A lysine projects from the helical surface of this target, a bacterial DUF305 domain-containing protein, and in the starting design it meets a glutamate, an arginine, a tyrosine and an isoleucine of the nanobody binder. All structures and outcomes here are computed, not measured, with each design judged at its predicted interface.

Target sequence: MQLYSISDQKQFEDKIAQTMENMMKKMHSKNHSNNPDLYFLELMIPHHEAALEMAKLILIYGKDPLVRQLAEEIIASQTTEIESMKKRLELLKKNVNQEEMPFPALKGLRGN

Starting nanobody: EVQLVESGGGLVQPGGSLRLSCAASGFTISSYNIAWFRQAPGKEREFVAESLVGLPSIYGASVVGRFTMSRDDSKNTVYLQMNSLRAEDTAVYYCAARDASKFFTSYDYWGQGTLVTVSS

Here is the predicted structure of the unmutated complex.
């Protein structure tokens, strides 16, 4: 039988709610263009970051071994995914800026 | 410029101990969460442990009870004490830092890694 104190349950719920609120603020603060690839990455990054936070909260407050194992796996895999998404987002933002410039600017990227 | 440098890796026999260090420069660890990840050859990167600002440290199930995190603010360094080492602990260990004062869990800085080999 897994026993949870009322204080721990309240702390967990408050931290989950704070995590969700901050995720929504980051998603809504993006003033991105109509480019679906950029928009997707800008929404998915804070989604993944919130999942990491919630998984870490389970490693603090959770007691079920299988749920805790899932949380570990989420932390490792989604850290890697966030890294990849951030790198791809940065690359695509540079390419969008290059598309707004003449062809000579694109050619100037080869080590100028 | 920001840098994390791991040290303390090496060859150790099963059942032995090692203490890894993650020394930070260019920022102060007091407001950062510092994690350890590891990656064995041919395997995906695995979460090991994290020292959290204002919360208890967290550990992966495979290391809980054997590994312990600590901080030394005067040296701007985080430690991972690894006891009762096993062959499956063989990996390159990376420390990573994320700003706990900013709300989300993106690791902004990574070290280069230190190799731990557990072999008879």
């Amino acid at each position: 039988m897994q026993l949870y104190s009322i204080s721990d349950q309240k702390q967990f719920e408050d931290k989950i709610a704070q995590t969700m609120e901050n995720m929504m603020k980051k998603m809504h603060s993006k003033n991105h263009s109509n480019n679906p690839d950029l928009y997707f990455l800008e929404l998915m990054i804070p989604h993944h970051e919130a999942a990491l936070e919630m998984a870490k909260l389970i490693l603090i407050y959770g007691k079920d071994p299988l749920v805790r194992q899932l949380a570990e796996e989420i932390i490792a895999s989604q850290t890697t995914e966030i890294e990849s998404m951030k790198k791809r987002l940065e690359l695509l933002k540079k390419n969008v800026n290059q598309e707004e410039m003449p062809f000579p600017a694109l050619k100037g990227l080869r080590g100028n | 410029e920001v840098q994390l440098v791991e040290s303390g890796g090496g060859l150790v026999q099963p059942g032995g101990s090692l203490r890894l260090s993650c020394a930070a420069s260019g920022f102060t660890i007091s407001s950062y969460n510092i994690a350890w990840f590891r990656q064995a050859p041919g395997k995906e990167r695995e979460f090991v442990a994290e020292s959290l600002v204002g919360l208890p440290s967290i550990y992966g199930a495979s290391v809980v009870g054997r590994f312990t995190m600590s901080r030394d603010d005067s040296k701007n360094t985080v430690y991972l004490q690894m006891n009762s080492l096993r062959a499956e602990d063989t990996a390159v260990y990376y420390c990573a830092a994320r700003d706990a004062s900013k709300f989300f869990t993106s690791y902004d800085y990574w070290g280069q890694g230190t190799l731990v080999t557990v072999s008879s």

Numbering runs sequentially along each chain, with no antibody scheme. That lysine is the target's K56. Every mutant is built from and compared with the reference, the best design so far.

What happens with two edits in the binder's CDR3, K to E at position 102 and F to L at position 104?

Prediction: The pair is predicted to stabilize the complex, and both edits enter the reference. Neither residue at 102 holds a steady contact. L104 keeps the phenylalanine's target neighbors (N22, M23, K26, E49 and A50) and adds P46 and a backbone hydrogen bond to K26. Leucine may fit better, but neither edit is tested alone.

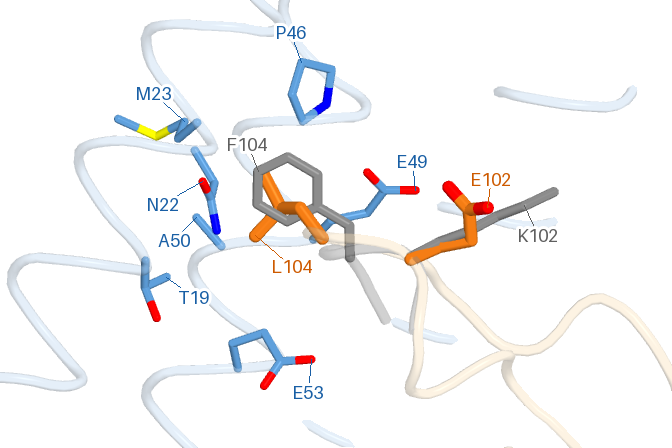
K to E at position 102 and F to L at position 104, with old side chains gray, new ones orange and target residues, including N22, M23 and E49, blue. Dashes in these pictures mark polar contacts in a single prediction; the discussion ignores those that don't recur across predictions.

What about D to E at position 99, also in CDR3?

Prediction: This mutant is expected to be a weaker binder. Neither acid touches the target steadily, yet the binder's F37, F47 and E50 lose packing against the target's I75, L59 and K56, respectively. The effect seems indirect, perhaps through loop shape.

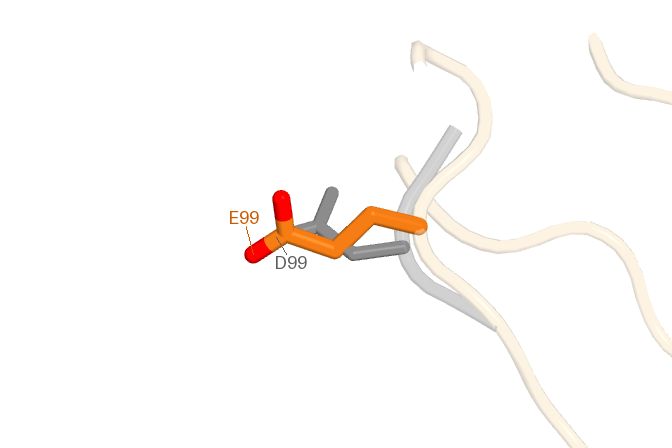
D to E at position 99, with the old binder overlaid on the new pose and no target residue near enough to draw.

How does CDR2 respond to I to F at position 58?

Prediction: The edit is predicted to destabilize the complex greatly, and no reliable pose emerges. I58 rests against the target's K56, L59 and I60, where a rigid ring may not fit.

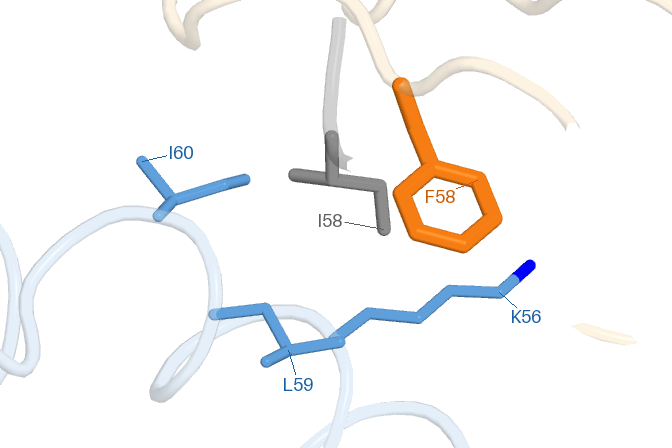
I to F at position 58, beside target K56, L59 and I60.

And L to R at position 52, in the same loop?

Prediction: A far weaker binder is expected, with its placement uncertain. L52 lies against the target's I60. Arginine would bring positive charge to that nonpolar contact, near the target's K56, a plausible cost.

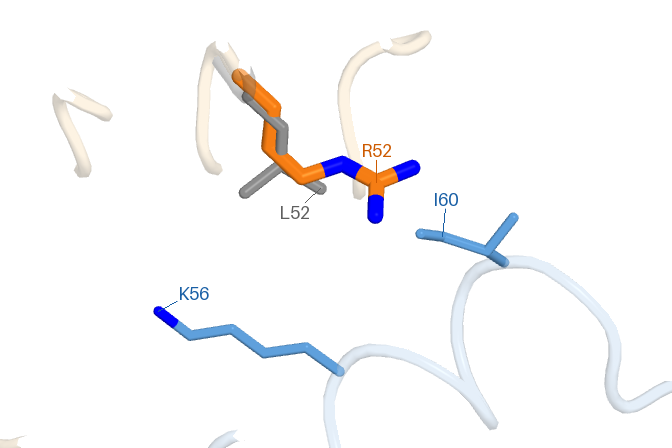
L to R at position 52, overlaid on the earlier pose, with target K56 and I60.

What does T to R at position 105 do in CDR3?

Prediction: It is predicted to destabilize the complex severely, leaving no trustworthy pose. T105 only grazes the target's E49 and L52. Although arginine could in principle pair with E49, there may be too little room.

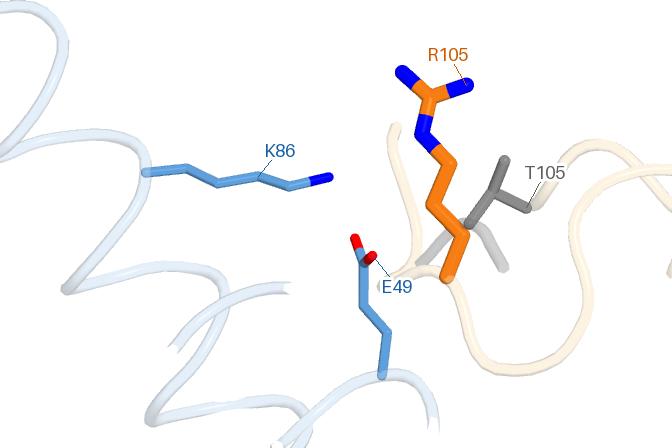
T to R at position 105, overlaid on the earlier pose, with target E49 and K86.

Back in CDR2, what follows from L to F at position 55?

Prediction: This mutant is expected to be a stronger binder and becomes the reference. Like leucine, F55 touches the target's I60, and it also reaches K15. The broader ring probably covers more surface, outweighing some packing lost by the binder's E50, I58 and L104.

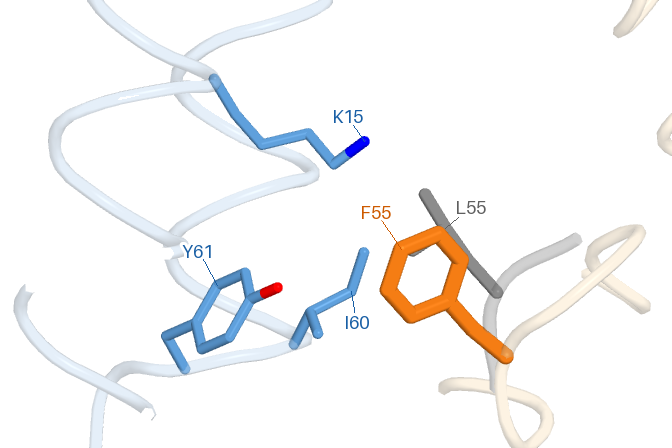
L to F at position 55, with target K15, I60 and Y61.

What if CDR3 takes F to N at position 103 and S to I at position 106?

Prediction: Together they are predicted to destabilize the complex greatly. F103 covers the target's Q18, T19 and N22, whereas asparagine keeps only N22, with a hydrogen bond. I106 leans on the target's E49, I82 and K86 but gives up serine's hydrogen bond to K86, and the binder's D108 loses its salt bridge to that lysine. Either edit could be responsible.

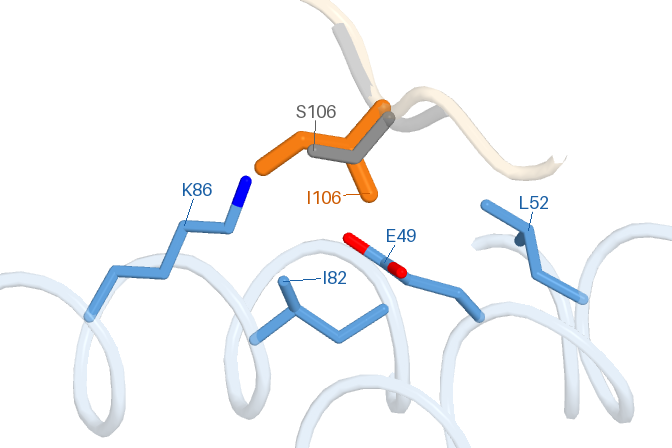
S to I at position 106, with target E49, L52, I82 and K86.

How does R to S at position 98, early in CDR3, fare?

Prediction: The edit is predicted to stabilize the complex and is carried forward. R98 holds a positive charge close to the target's K56. Serine only brushes that lysine, and the binder's E50 and I58 regain their packing against it. Relief of charge repulsion is the likely reason.

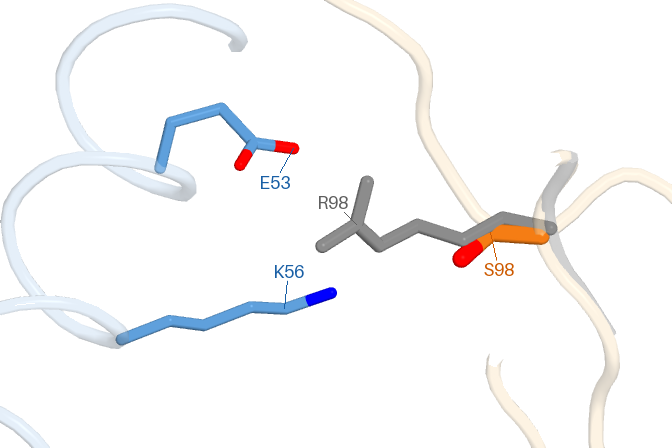
R to S at position 98, with target E53 and K56.

What comes of pairing I to Y at position 58 with S to F at position 106?

Prediction: The mutant is expected to be a weaker binder. Y58 keeps the target's L59 and I60 but loses K56. F106 spreads over the target's L52, T79, I82 and K86, without serine's hydrogen bond. Elsewhere, contacts rearrange, and the binder's R45 loses its hydrogen bond to the target's T80. The added bulk may disturb the fit, though the two edits cannot be separated.

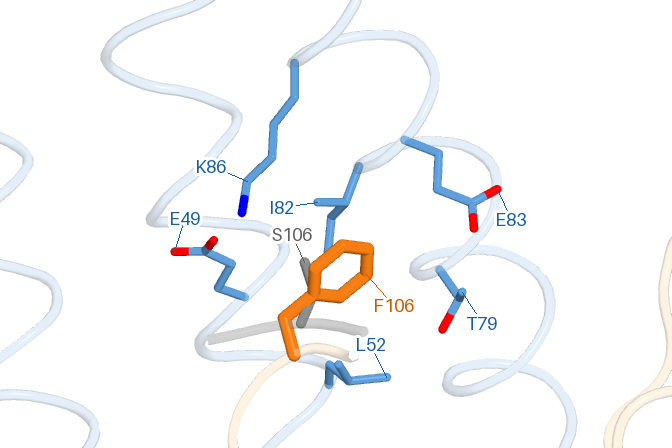
S to F at position 106, with target L52, T79, I82 and K86.

What about S to G at position 106?

Prediction: Stability is predicted to stay about the same, so the reference stands. Glycine gives up serine's contacts with the target's I82 and K86 and just skims E49 and L52. New backbone hydrogen bonds, from the binder's T105 to K86 and F103 to K26, may compensate.

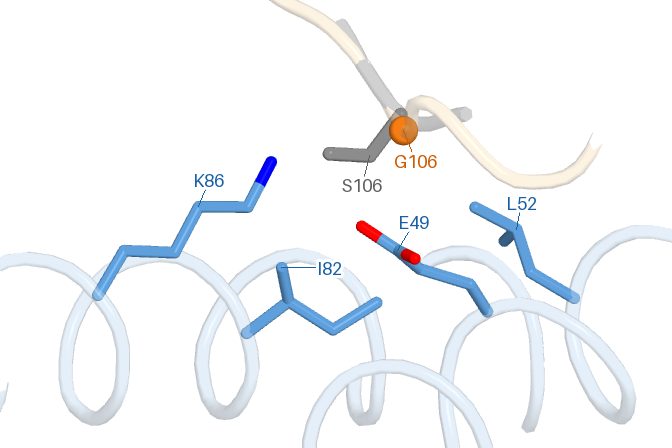
S to G at position 106, with target E49, L52, I82 and K86.

And F to M at position 103?

Prediction: Binding is expected to be essentially unchanged, and F103 stays. Methionine exchanges the target's Q18 for K25 and remains against N22, adding a backbone hydrogen bond. An aromatic ring seems optional here.

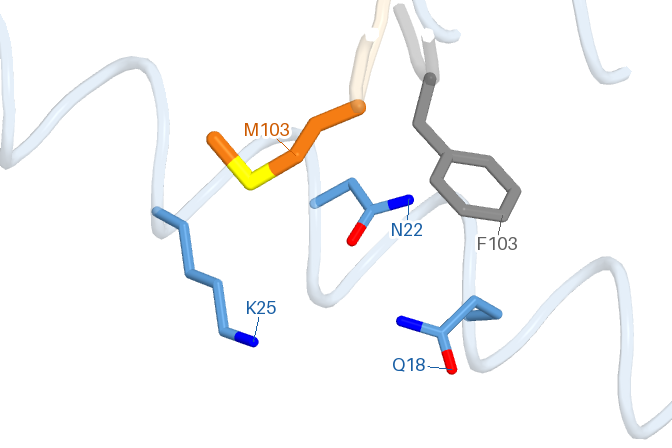
F to M at position 103, with target Q18, N22 and K25.

What does CDR2 make of I to M at position 58?

Prediction: A much weaker binder is expected. Methionine touches the same target residues, K56, L59 and I60, so the contacts do not explain the loss. Isoleucine's compact, branched shape may matter.

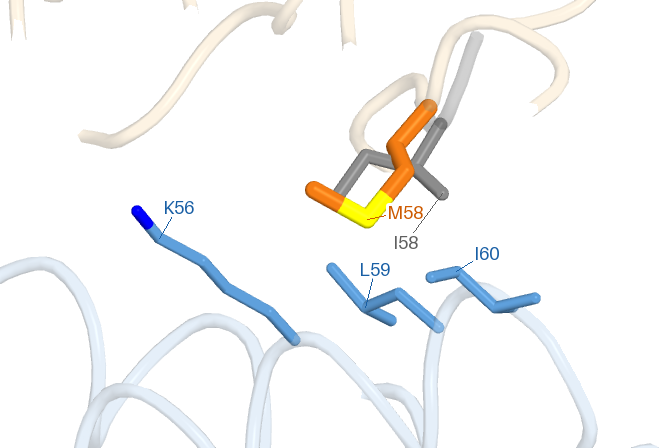
I to M at position 58, with target K56, L59 and I60.

What happens with E to Q at position 50, in CDR2?

Prediction: This edit is predicted to destabilize the complex sharply. The salt bridge to the target's K56 becomes a neutral hydrogen bond, and the pose shifts. The binder's R45 loses the target's T80 and E83, while its E44 comes near the like-charged E83. The charge pair appears to anchor the whole arrangement.

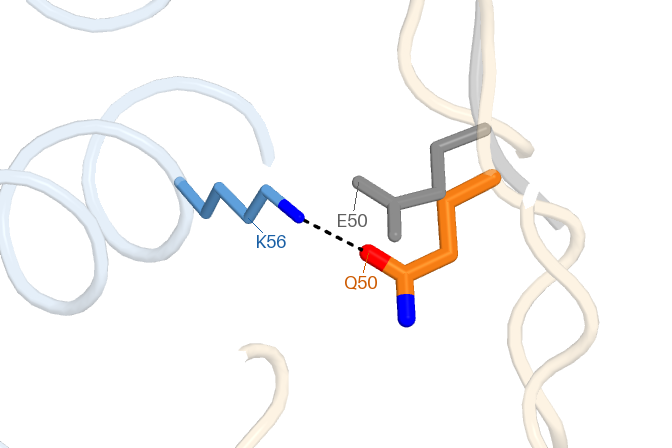
E to Q at position 50, with target K56.

How about Y to E at position 59, also in CDR2?

Prediction: The complex is predicted to be about as stable as before, and the reference is kept. Both side chains merely graze the target's R68, and glutamate forms no salt bridge with it.

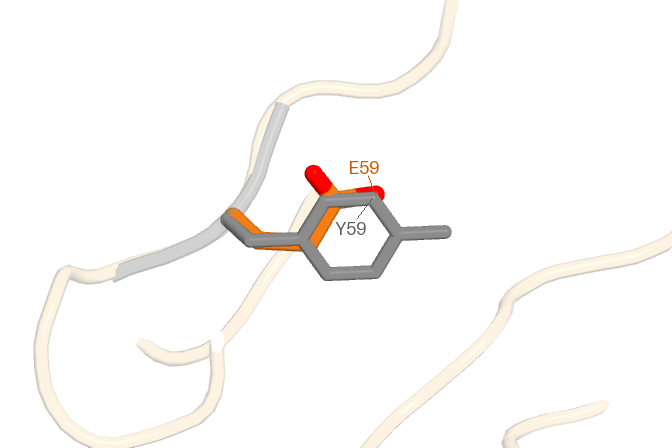
Y to E at position 59, with no target residue near enough to draw.

What results from L to F at position 52 in CDR2 with Y to R at position 107 in CDR3?

Prediction: The mutant is expected to be a far weaker binder, and its pose is unreliable. In the reference, L52 contacts the target's I60, while Y107 hydrogen-bonds to K56 and rests on T79. Arginine might repel K56, or the new ring might crowd I60.

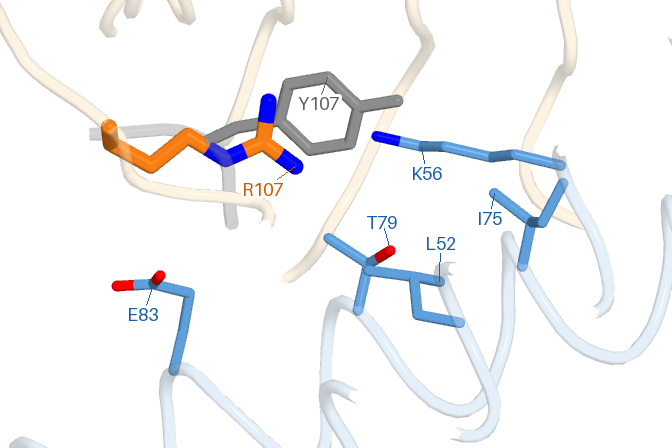
Y to R at position 107, with target K56, I75, T79 and E83.

And I to K at position 58 with S to Y at position 98?

Prediction: These edits are predicted to destabilize the complex greatly, with no dependable pose. Lysine puts a charge where I58 meets the target's K56, L59 and I60, and tyrosine adds bulk where S98 only brushes K56. Repulsion, crowding or both could explain it.

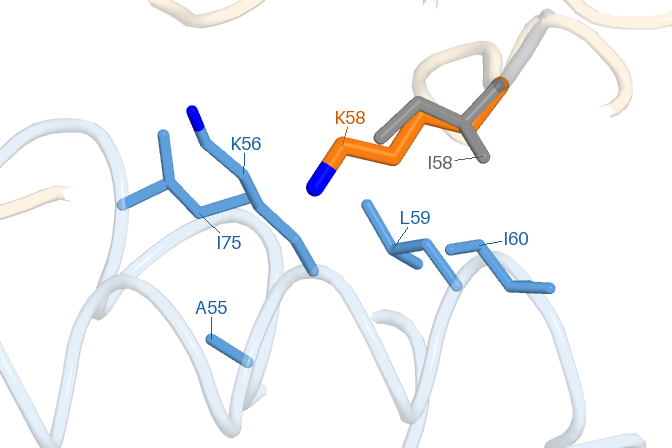
I to K at position 58, overlaid on the earlier pose, with target K56, L59 and I60.

The best design carries L to F at position 55, R to S at position 98, K to E at position 102 and F to L at position 104. It is expected to be a far stronger binder than the start, and its interface is modelled with confidence.

Final nanobody: EVQLVESGGGLVQPGGSLRLSCAASGFTISSYNIAWFRQAPGKEREFVAESLVGFPSIYGASVVGRFTMSRDDSKNTVYLQMNSLRAEDTAVYYCAASDASEFLTSYDYWGQGTLVTVSS

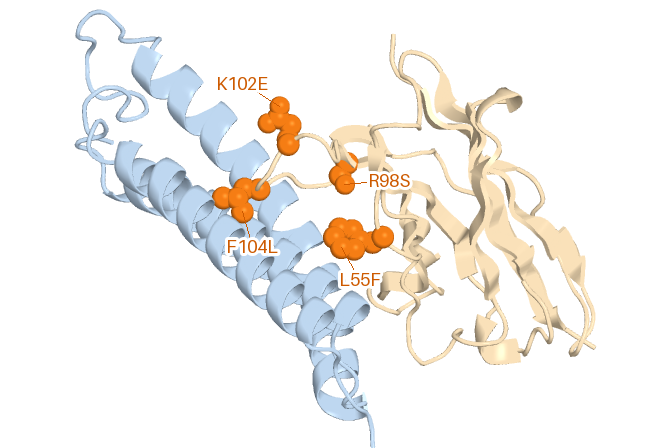
The final complex, target pale blue and binder pale orange, with the changed side chains as orange spheres.

So what does this target want? The predictions favor surrounding its K56 with a negative charge at binder position 50, a hydrogen-bonding tyrosine at 107 and a small, neutral residue at 98. Around the target's L59 and I60 they favor nonpolar side chains: leucine at 52, phenylalanine at 55 and specifically isoleucine at 58.

Near the target's N22, phenylalanine or methionine serves at 103, and leucine at 104 is favored, though tested only alongside E102. Serine or glycine suits 106. The binder's framework completes the modelled interface, with F37 and F47 against the target's I75, and R45 and W110 engaging E83; these positions are never edited.

The predictions argue against positive charge near K56, neutralizing E50, lengthening D99 and placing arginine at 105. Larger side chains at 106 also look unfavorable, although they appear only in paired edits.